# Designing a minibinder against a TRX domain protein

The target was the Spermatogenesis-associated protein 20-like TRX domain-containing protein from Campylobacterota.

Target sequence, possibly one domain of the protein: MGTYLYDFDEEIVKQKSVKFEGFEKALQRAKKEDKIIMIEAMSRTCHFCRKMEREVMIDTEVIRAIERDFIPVSIDISTHALPLGLKAELTPSFIFIDKYGNVLGNIPGAWGKQDFLALLKEAKEAAKSKKAKK

Starting minibinder sequence: QEDLEEEIMRELRRYARERGLKNLLEAIIEIMKEAGVDFDPSHVDESSYEEIIRVLARMAAFKLRRLMKRRRRQ

In silico complex, binder last:
């Protein structure tokens, strides 16, 4: 599980990163755990994707925020289609999908820590709004 | 939020009309690099540029919402 990664004794393992899942498993988990799917549309040649992985996705506060409320999914759009007929031509792009399959947001950009945390917060607020309408 | 995005869209469309699509794309390339987005303009033309400027408008609107929240605290 992800819990033991936070309690490692060695310095090398302090370099934690967000763990990504496949979309079908992510949808099942999102339903079971009442979480939001976060798709990172990326590619292997995407310099800014790597920059964000090195500088933001390893940040403990960011990791904790993602794990609390989201199920992260990474999709290389140069080799794979996005699920649900979604399209993204820019990398990185962050697409938020609720447990019902509704798109809550789609924002491209390699965001700094504070902006990325705010993006996560906006996705959570959008998910609450769709629940309230039901 | 949608009002802000649409305001930005109007300005980008005006830029394209006044300065031409080529000049718009050159400016977009620089803006995209600074915003940390990989962008390939090779397939953008008069029929497809609207999609690209809407992406820019979404990014800009998000950033402006962040800045407006900070200014309310001042």
């Amino acid at each position: 599980m992800g819990t033991y990664l936070y309690d490692f004794d060695e310095e090398i393992v302090k370099q934690k990163s967000v763990k990504f899942e496949g979309f079908e498993k992510a949808l099942q988990r999102a339903k079971k755990e009442d979480k939001i799917i976060m798709i990172e549309a990326m590619s292997r040649t995407c310099h800014f994707c790597r920059k964000m992985e090195r500088e933001v996705m390893i940040d403990t506060e960011v990791i904790r925020a993602i794990e609390r409320d989201f199920i992260p999914v990474s999709i290389d759009i140069s080799t794979h289609a996005l699920p649900l007929g979604l399209k993204a031509e820019l990398t990185p792009s962050f697409i938020f999908i609720d447990k019902y399959g509704n798109v809550l947001g789609n924002i491209p950009g390699a965001w700094g820590k504070q902006d990325f945390l705010a993006l996560l917060k906006e996705a959570k607020e959008a998910a609450k709004s769709k629940k309230a309408k039901k | 939020q949608e009002d802000l995005e649409e305001e930005i869209m109007r300005e980008l469309r005006r830029y394209a009309r006044e300065r031409g699509l080529k000049n718009l794309l050159e400016a977009i390339i620089e803006i995209m690099k600074e915003a940390g987005v990989d962008f390939d303009p090779s397939h953008v033309d008069e029929s497809s540029y609207e999609e690209i400027i809407r992406v820019l408008a979404r990014m800009a609107a998000f950033k402006l919402r962040r800045l407006m929240k900070r200014r309310r605290r001042q």

Nothing here was measured; every structure and every effect on binding is a prediction.

## Helix 3 and the loop before it

The first candidate combined E51A and R66K, both in binder helix 3, and was predicted to underperform the starting design. E51 had sat near the like charge of target E89, while R66 had rested on target D115 and A118 and formed a salt bridge with D115. The candidate could not be placed reliably on the target, so contacts did not explain the loss, and neither mutation could be singled out. The starting sequence remained the working design.

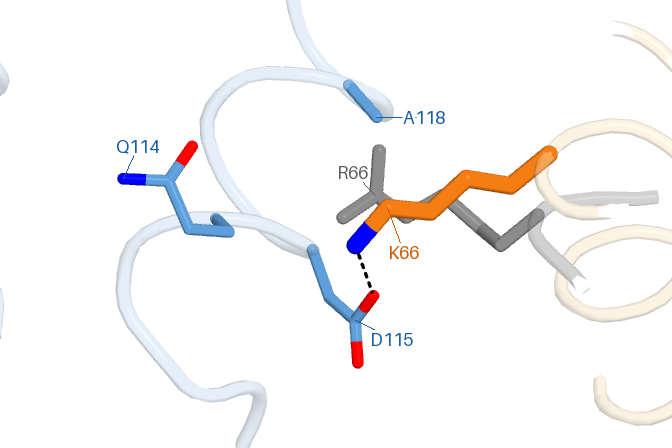
R66K is shown near target Q114, D115 and A118, with the old side chain gray, the new one orange and target residues blue. Only one of the repeated predictions is pictured each time, with dashes for its possible hydrogen bonds; the text follows the consensus of the predictions, so the two can differ.

With F39E and M59K, predicted binding came out far weaker than for the working design. In the binder loop, F39 had lain against target L90, and in helix 3, M59 had touched target P108 and W111. No dependable binding geometry emerged. Both mutations brought charges to nonpolar surfaces, where shedding water would be costly, so either could have been responsible.

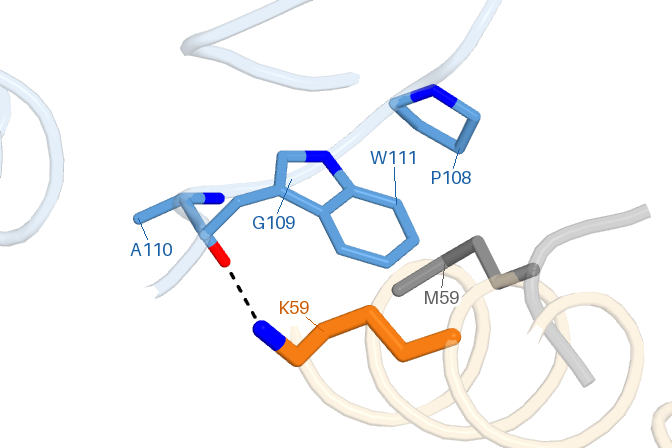
M59K is shown with target P108, G109, A110 and W111.

For the candidate carrying I52V and M59R, the computed affinity declined. Binder I52 had only grazed target E89, whereas M59 had leaned on target P108 and W111. A charge at position 59 was again a reasonable suspect, but the mutations came together and their new contacts were uncertain.

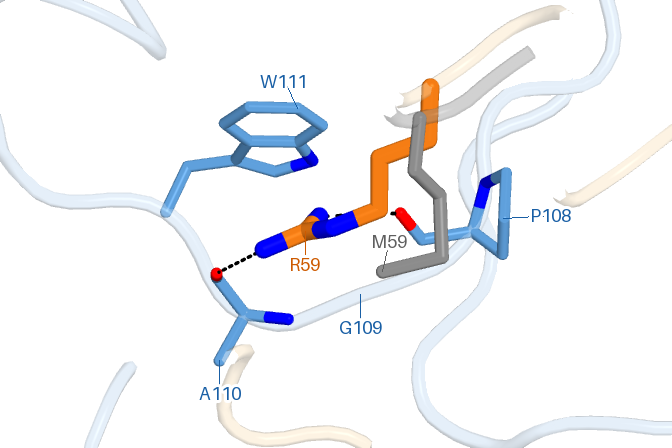
M59R is shown beside the target stretch from P108 to W111.

The modelled affinity conferred by V55T and R58Y trailed that of the working design. In helix 3, V55 had met target L90 and P108, and R58 had brushed target N106, I107 and P108. Threonine added a hydroxyl, and tyrosine replaced a flexible, charged chain with a ring. Without a trustworthy model of the complex, the cause stayed open.

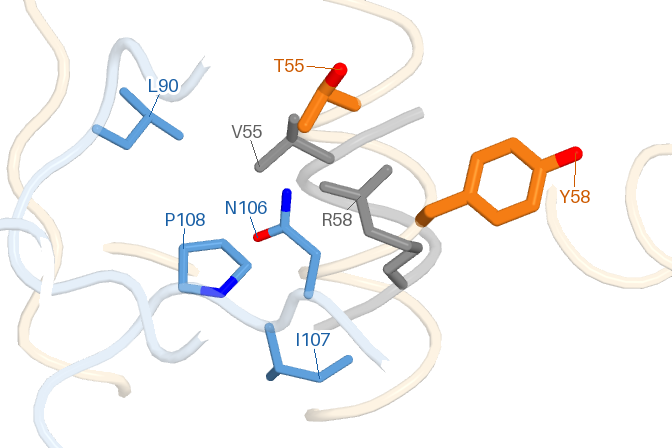
R58Y and V55T are laid onto the earlier design's pose, near target L90, N106, I107 and P108.

Together, E51R and F62L were expected to strengthen the complex greatly, and this candidate became the working design. Where E51 had faced a like charge, R51 formed a salt bridge with target E89 and also touched K87. L62 reached only target I107 and W111, whereas F62 had covered W111, D115, A118, L119 and E122.

The binder also shifted. Its A35 and G36 gave up backbone hydrogen bonds with target A110, and its M32 left target L90. Instead, binder D38 and D40 bonded backbone to backbone with target A110 and T91, respectively, and binder V37 met target W111. Relief of charge repulsion was a plausible reason for the gain, although this pair alone could not establish it.

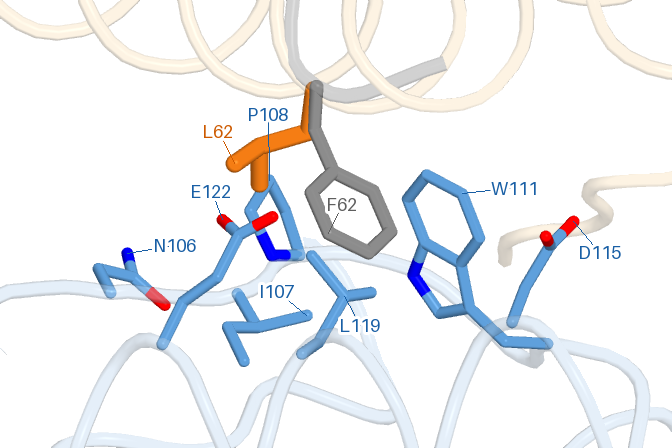
F62L is shown among target I107, W111, D115, L119 and E122.

## The loop and the nearby face of helix 3

For this binder, D38S with K69R severely hindered predicted binding. Loop residue D38 had touched target F48 and bonded to the backbone of A110, but S38 paired with target T91 instead. In helix 3, K69 had formed a salt bridge with target E122; R69 made no lasting contact, and binder R66 took up that bridge. Either rearrangement might have caused the loss.

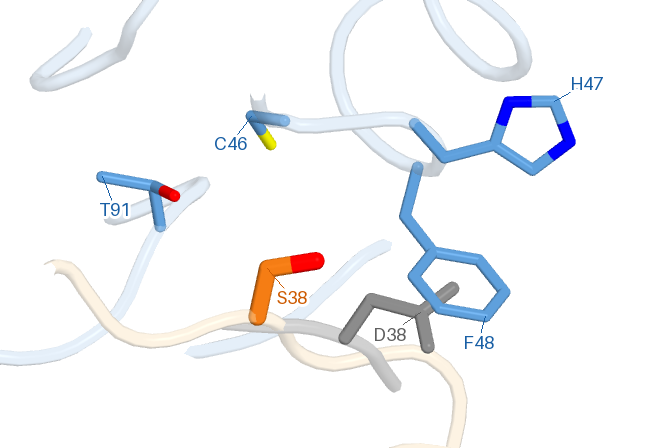
D38S is shown near target C46, H47, F48 and T91, with the old binder laid onto the new pose.

When D40E and H43G were assessed, the candidate was predicted to fall far short of the working design. Binder D40 had supplied the backbone bond to target T91, and H43 had rested on target I77 and S78. No reliable placement was found. Lengthening one side chain while removing another may have unsettled the loop.

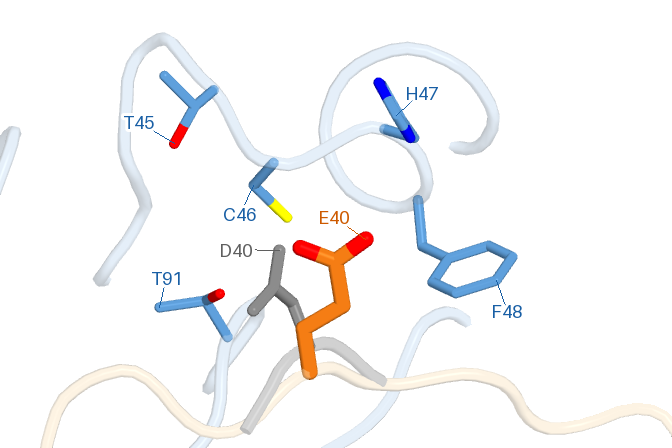
D40E is shown with target T45, C46, H47, F48 and T91.

With V55S, modelled binding came out stronger, and the mutation joined the working design. Valine had touched target L90 and P108, while serine kept only L90. The neighboring binder residue, L56, gained contact with L90, and binder H43 lost target S78. The smaller side chain may have let helix 3 settle so that the two leucines could meet.

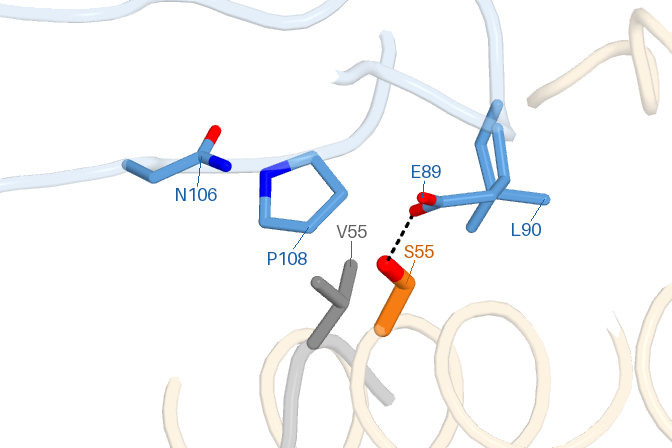
V55S is shown near target E89, L90, N106 and P108.

For the V37Y and R58V candidate, predicted affinity fell sharply. Binder V37 had lain on target W111, while R58 had touched target N106 and P108 and hydrogen bonded to the N106 backbone. The new contacts could not be established. Tyrosine may have crowded the loop, and a valine side chain could not supply that hydrogen bond, but the effects were not separated.

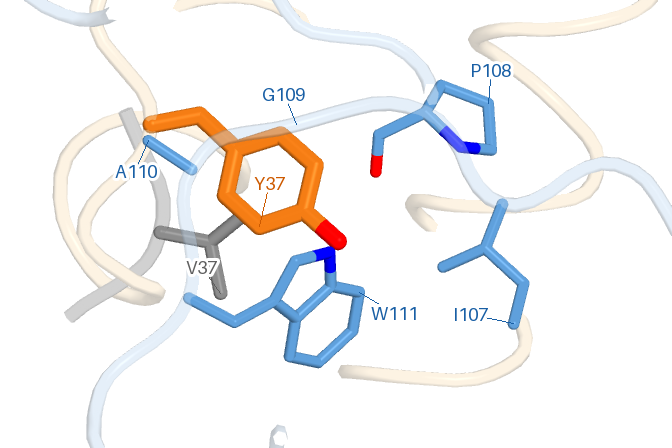
V37Y is laid onto the earlier design's pose, beside target I107 through W111.

## The target surface around E89, P108 and T91

The computed affinity conferred by R51Q roughly equalled that of the working design, which kept R51. Glutamine lost the salt bridge and only skimmed target K87 and E89, while binder H43 gained a hydrogen bond and packing with target S43. This suggested that avoiding a negative charge at position 51 mattered more than forming the bridge, although the new H43 contacts may have compensated.

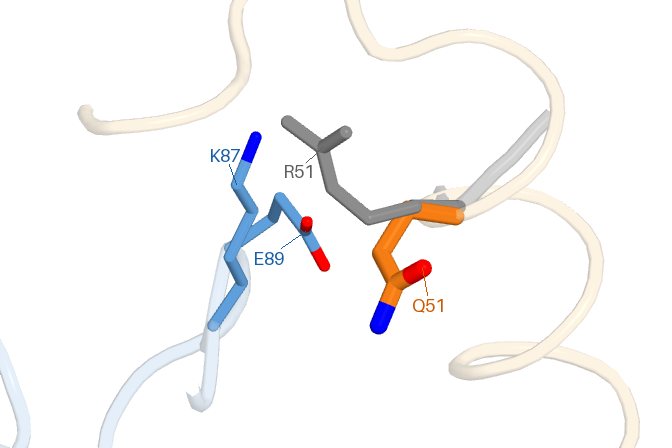
R51Q is shown facing target K87 and E89.

M59F was expected to weaken the complex greatly. Methionine had touched target P108; phenylalanine reached both P108 and G109, but the binder moved. In its loop, V37 traded target W111 for L90, D38 switched its backbone bond from target A110 to T91, and D40 lost its own bond to T91. The rigid ring probably fitted poorly where a flexible chain had lain, so being nonpolar was not enough.

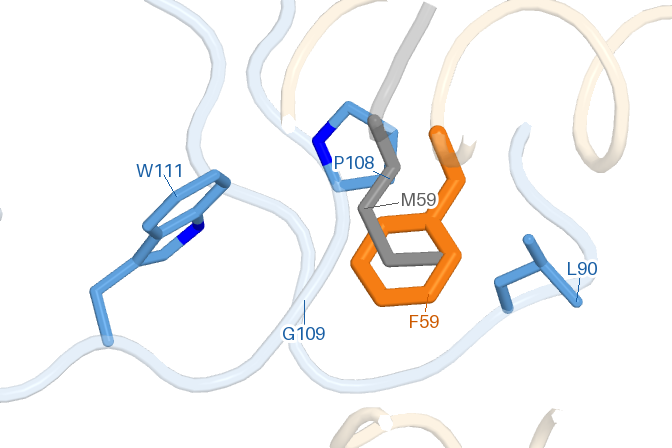
M59F is shown with target L90, P108, G109 and W111.

For this binder, D40E alone strongly hindered predicted binding. Aspartate had nestled against target C46 and F48 and hydrogen bonded to T91 and the backbone of H47. The glutamate candidate had no dependable placement. Since the charge was unchanged, the extra length or a different backbone preference was the likelier difficulty in this setting.

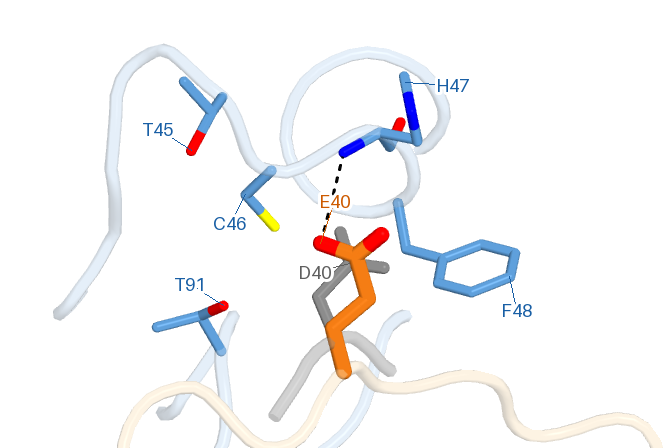
D40E is shown beside target T45 through F48 and T91.

## The target helix around D115 and the loops around F48 and L90

When L62F was assessed, the candidate was predicted to outperform the working design, and it took over that role. Leucine had touched target I107 and W111; the restored phenylalanine spread across W111, D115, A118, L119 and E122. Binder M59 regained target W111, although R58 lost target P108 and K69 lost its bridge to target E122. The broad ring apparently suited this surface better, which implied that E51R had driven the earlier joint gain.

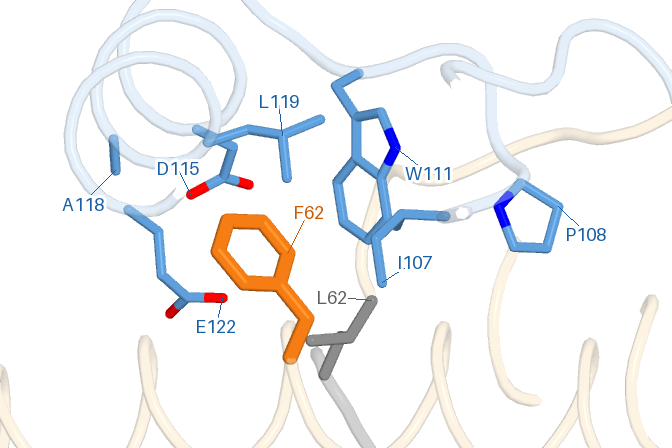
L62F is shown among target W111, D115, A118, L119 and E122.

With D40E in this new background, computed binding came out about equal to the working design, which kept D40. Both residues touched target C46 and made the backbone bond to T91. E40 also touched target F48 and bonded to the backbones of H47 and F48, while binder V37 gained target G109, all without clear benefit. A mutation that had been costly alongside L62 was thus tolerated alongside F62, perhaps because helix 3 was better anchored.

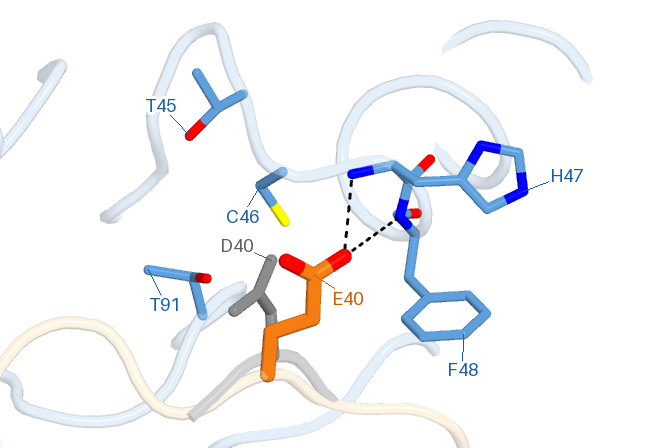
D40E is shown near target C46, H47, F48 and T91.

For the D38N candidate, modelled affinity declined steeply. Aspartate had touched target F48 and bonded to the A110 backbone, whereas asparagine touched C46 and bonded to T91. As the binder shifted, its G36 took over target A110, V37 moved from target W111 to P108, and D40 lost target T91. Serine at position 38 had made the same backbone switch, suggesting that the negative charge helped keep the loop aligned.

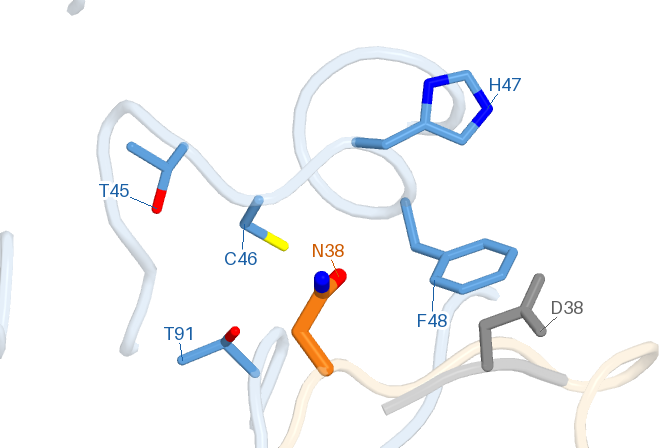
D38N is shown near target T45 through F48 and T91, with the old binder laid onto the new pose.

The predicted affinity conferred by R66A fell far below that of the working design. Arginine had covered target D115 and A118 and formed a salt bridge with D115, which alanine scarcely reached. The binder shifted, and its V37, D38 and D40 lost their respective ties to target W111, A110 and T91, while G36 bonded to A110. An anchor in helix 3 therefore seemed to help position the distant loop.

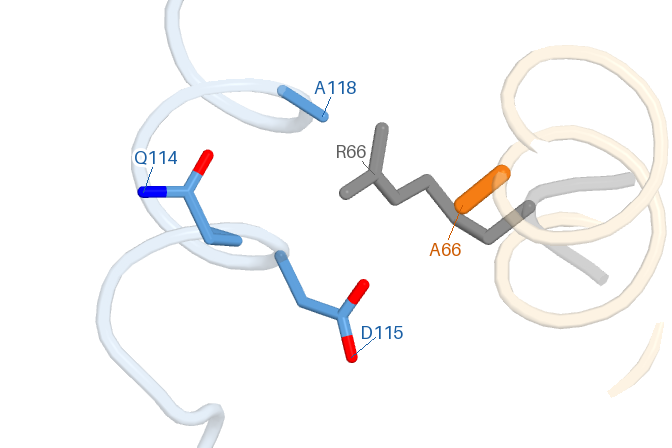
R66A is shown facing target Q114, D115 and A118.

L56N was expected to weaken the complex severely. Binder L56 had lain against target L90, and the asparagine candidate could not be positioned with confidence. A polar amide was probably a poor substitute in this nonpolar contact, and it may also have made the helix less stable.

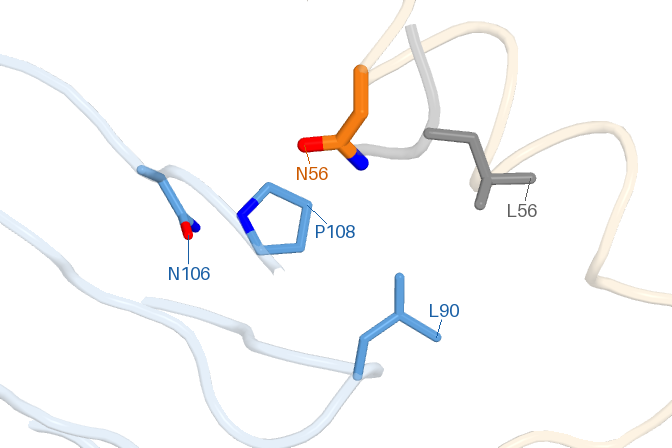
L56N is shown with target L90, N106 and P108.

For this binder, H43Y greatly hindered modelled binding. Histidine had fitted against target I77, S78 and E89, but tyrosine only grazed S78. The binder moved, bringing its A35, G36 and V37 to target W111, A110 and L90, respectively, and breaking the backbone bonds of D38 and D40. The larger ring probably could not occupy the histidine's site.

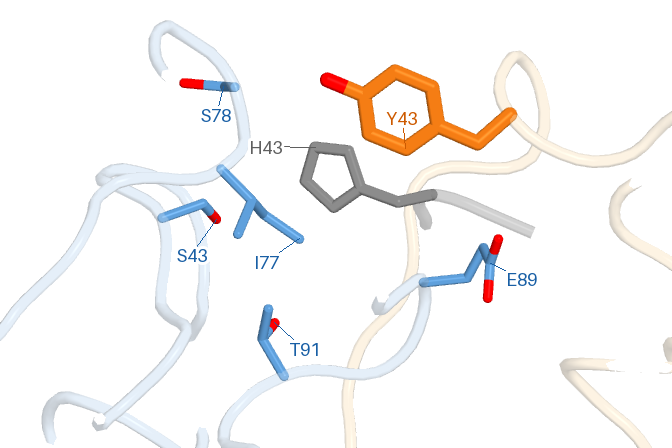
H43Y is shown near target S43, I77, S78, E89 and T91.

## The whole interface

The best design carried E51R and V55S, with position 62 back at its original phenylalanine. It was predicted to bind far better than the start, and its interface was modelled with confidence.

Final sequence: QEDLEEEIMRELRRYARERGLKNLLEAIIEIMKEAGVDFDPSHVDESSYERIIRSLARMAAFKLRRLMKRRRRQ

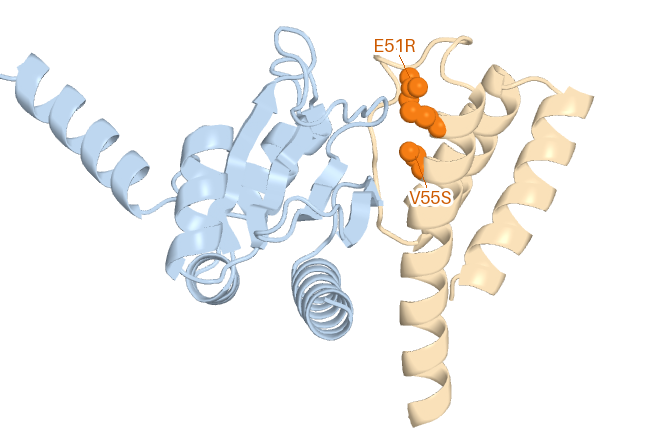
The final complex is shown with the target pale blue, the binder pale orange and the side chains that differ from the start as orange spheres.

The predictions favored a binder loop with V37 on target W111, F39 on target L90, and the backbones of D38 and D40 paired with target A110 and T91. They preferred aspartate at 38 and histidine at 43, while aspartate was the safer choice at 40.

In binder helix 3, they favored arginine or glutamine at 51 near target E89, a small serine at 55, leucine at 56 against target L90, and flexible methionine at 59 over target P108 and W111. Aromatic F62 and positively charged R66 covered the target helix around D115. The predictions argued against an acid at 51, a polar residue at 56, a ring or probably a charge at 59, alanine at 66, and mutations that pulled the loop away from its backbone partners.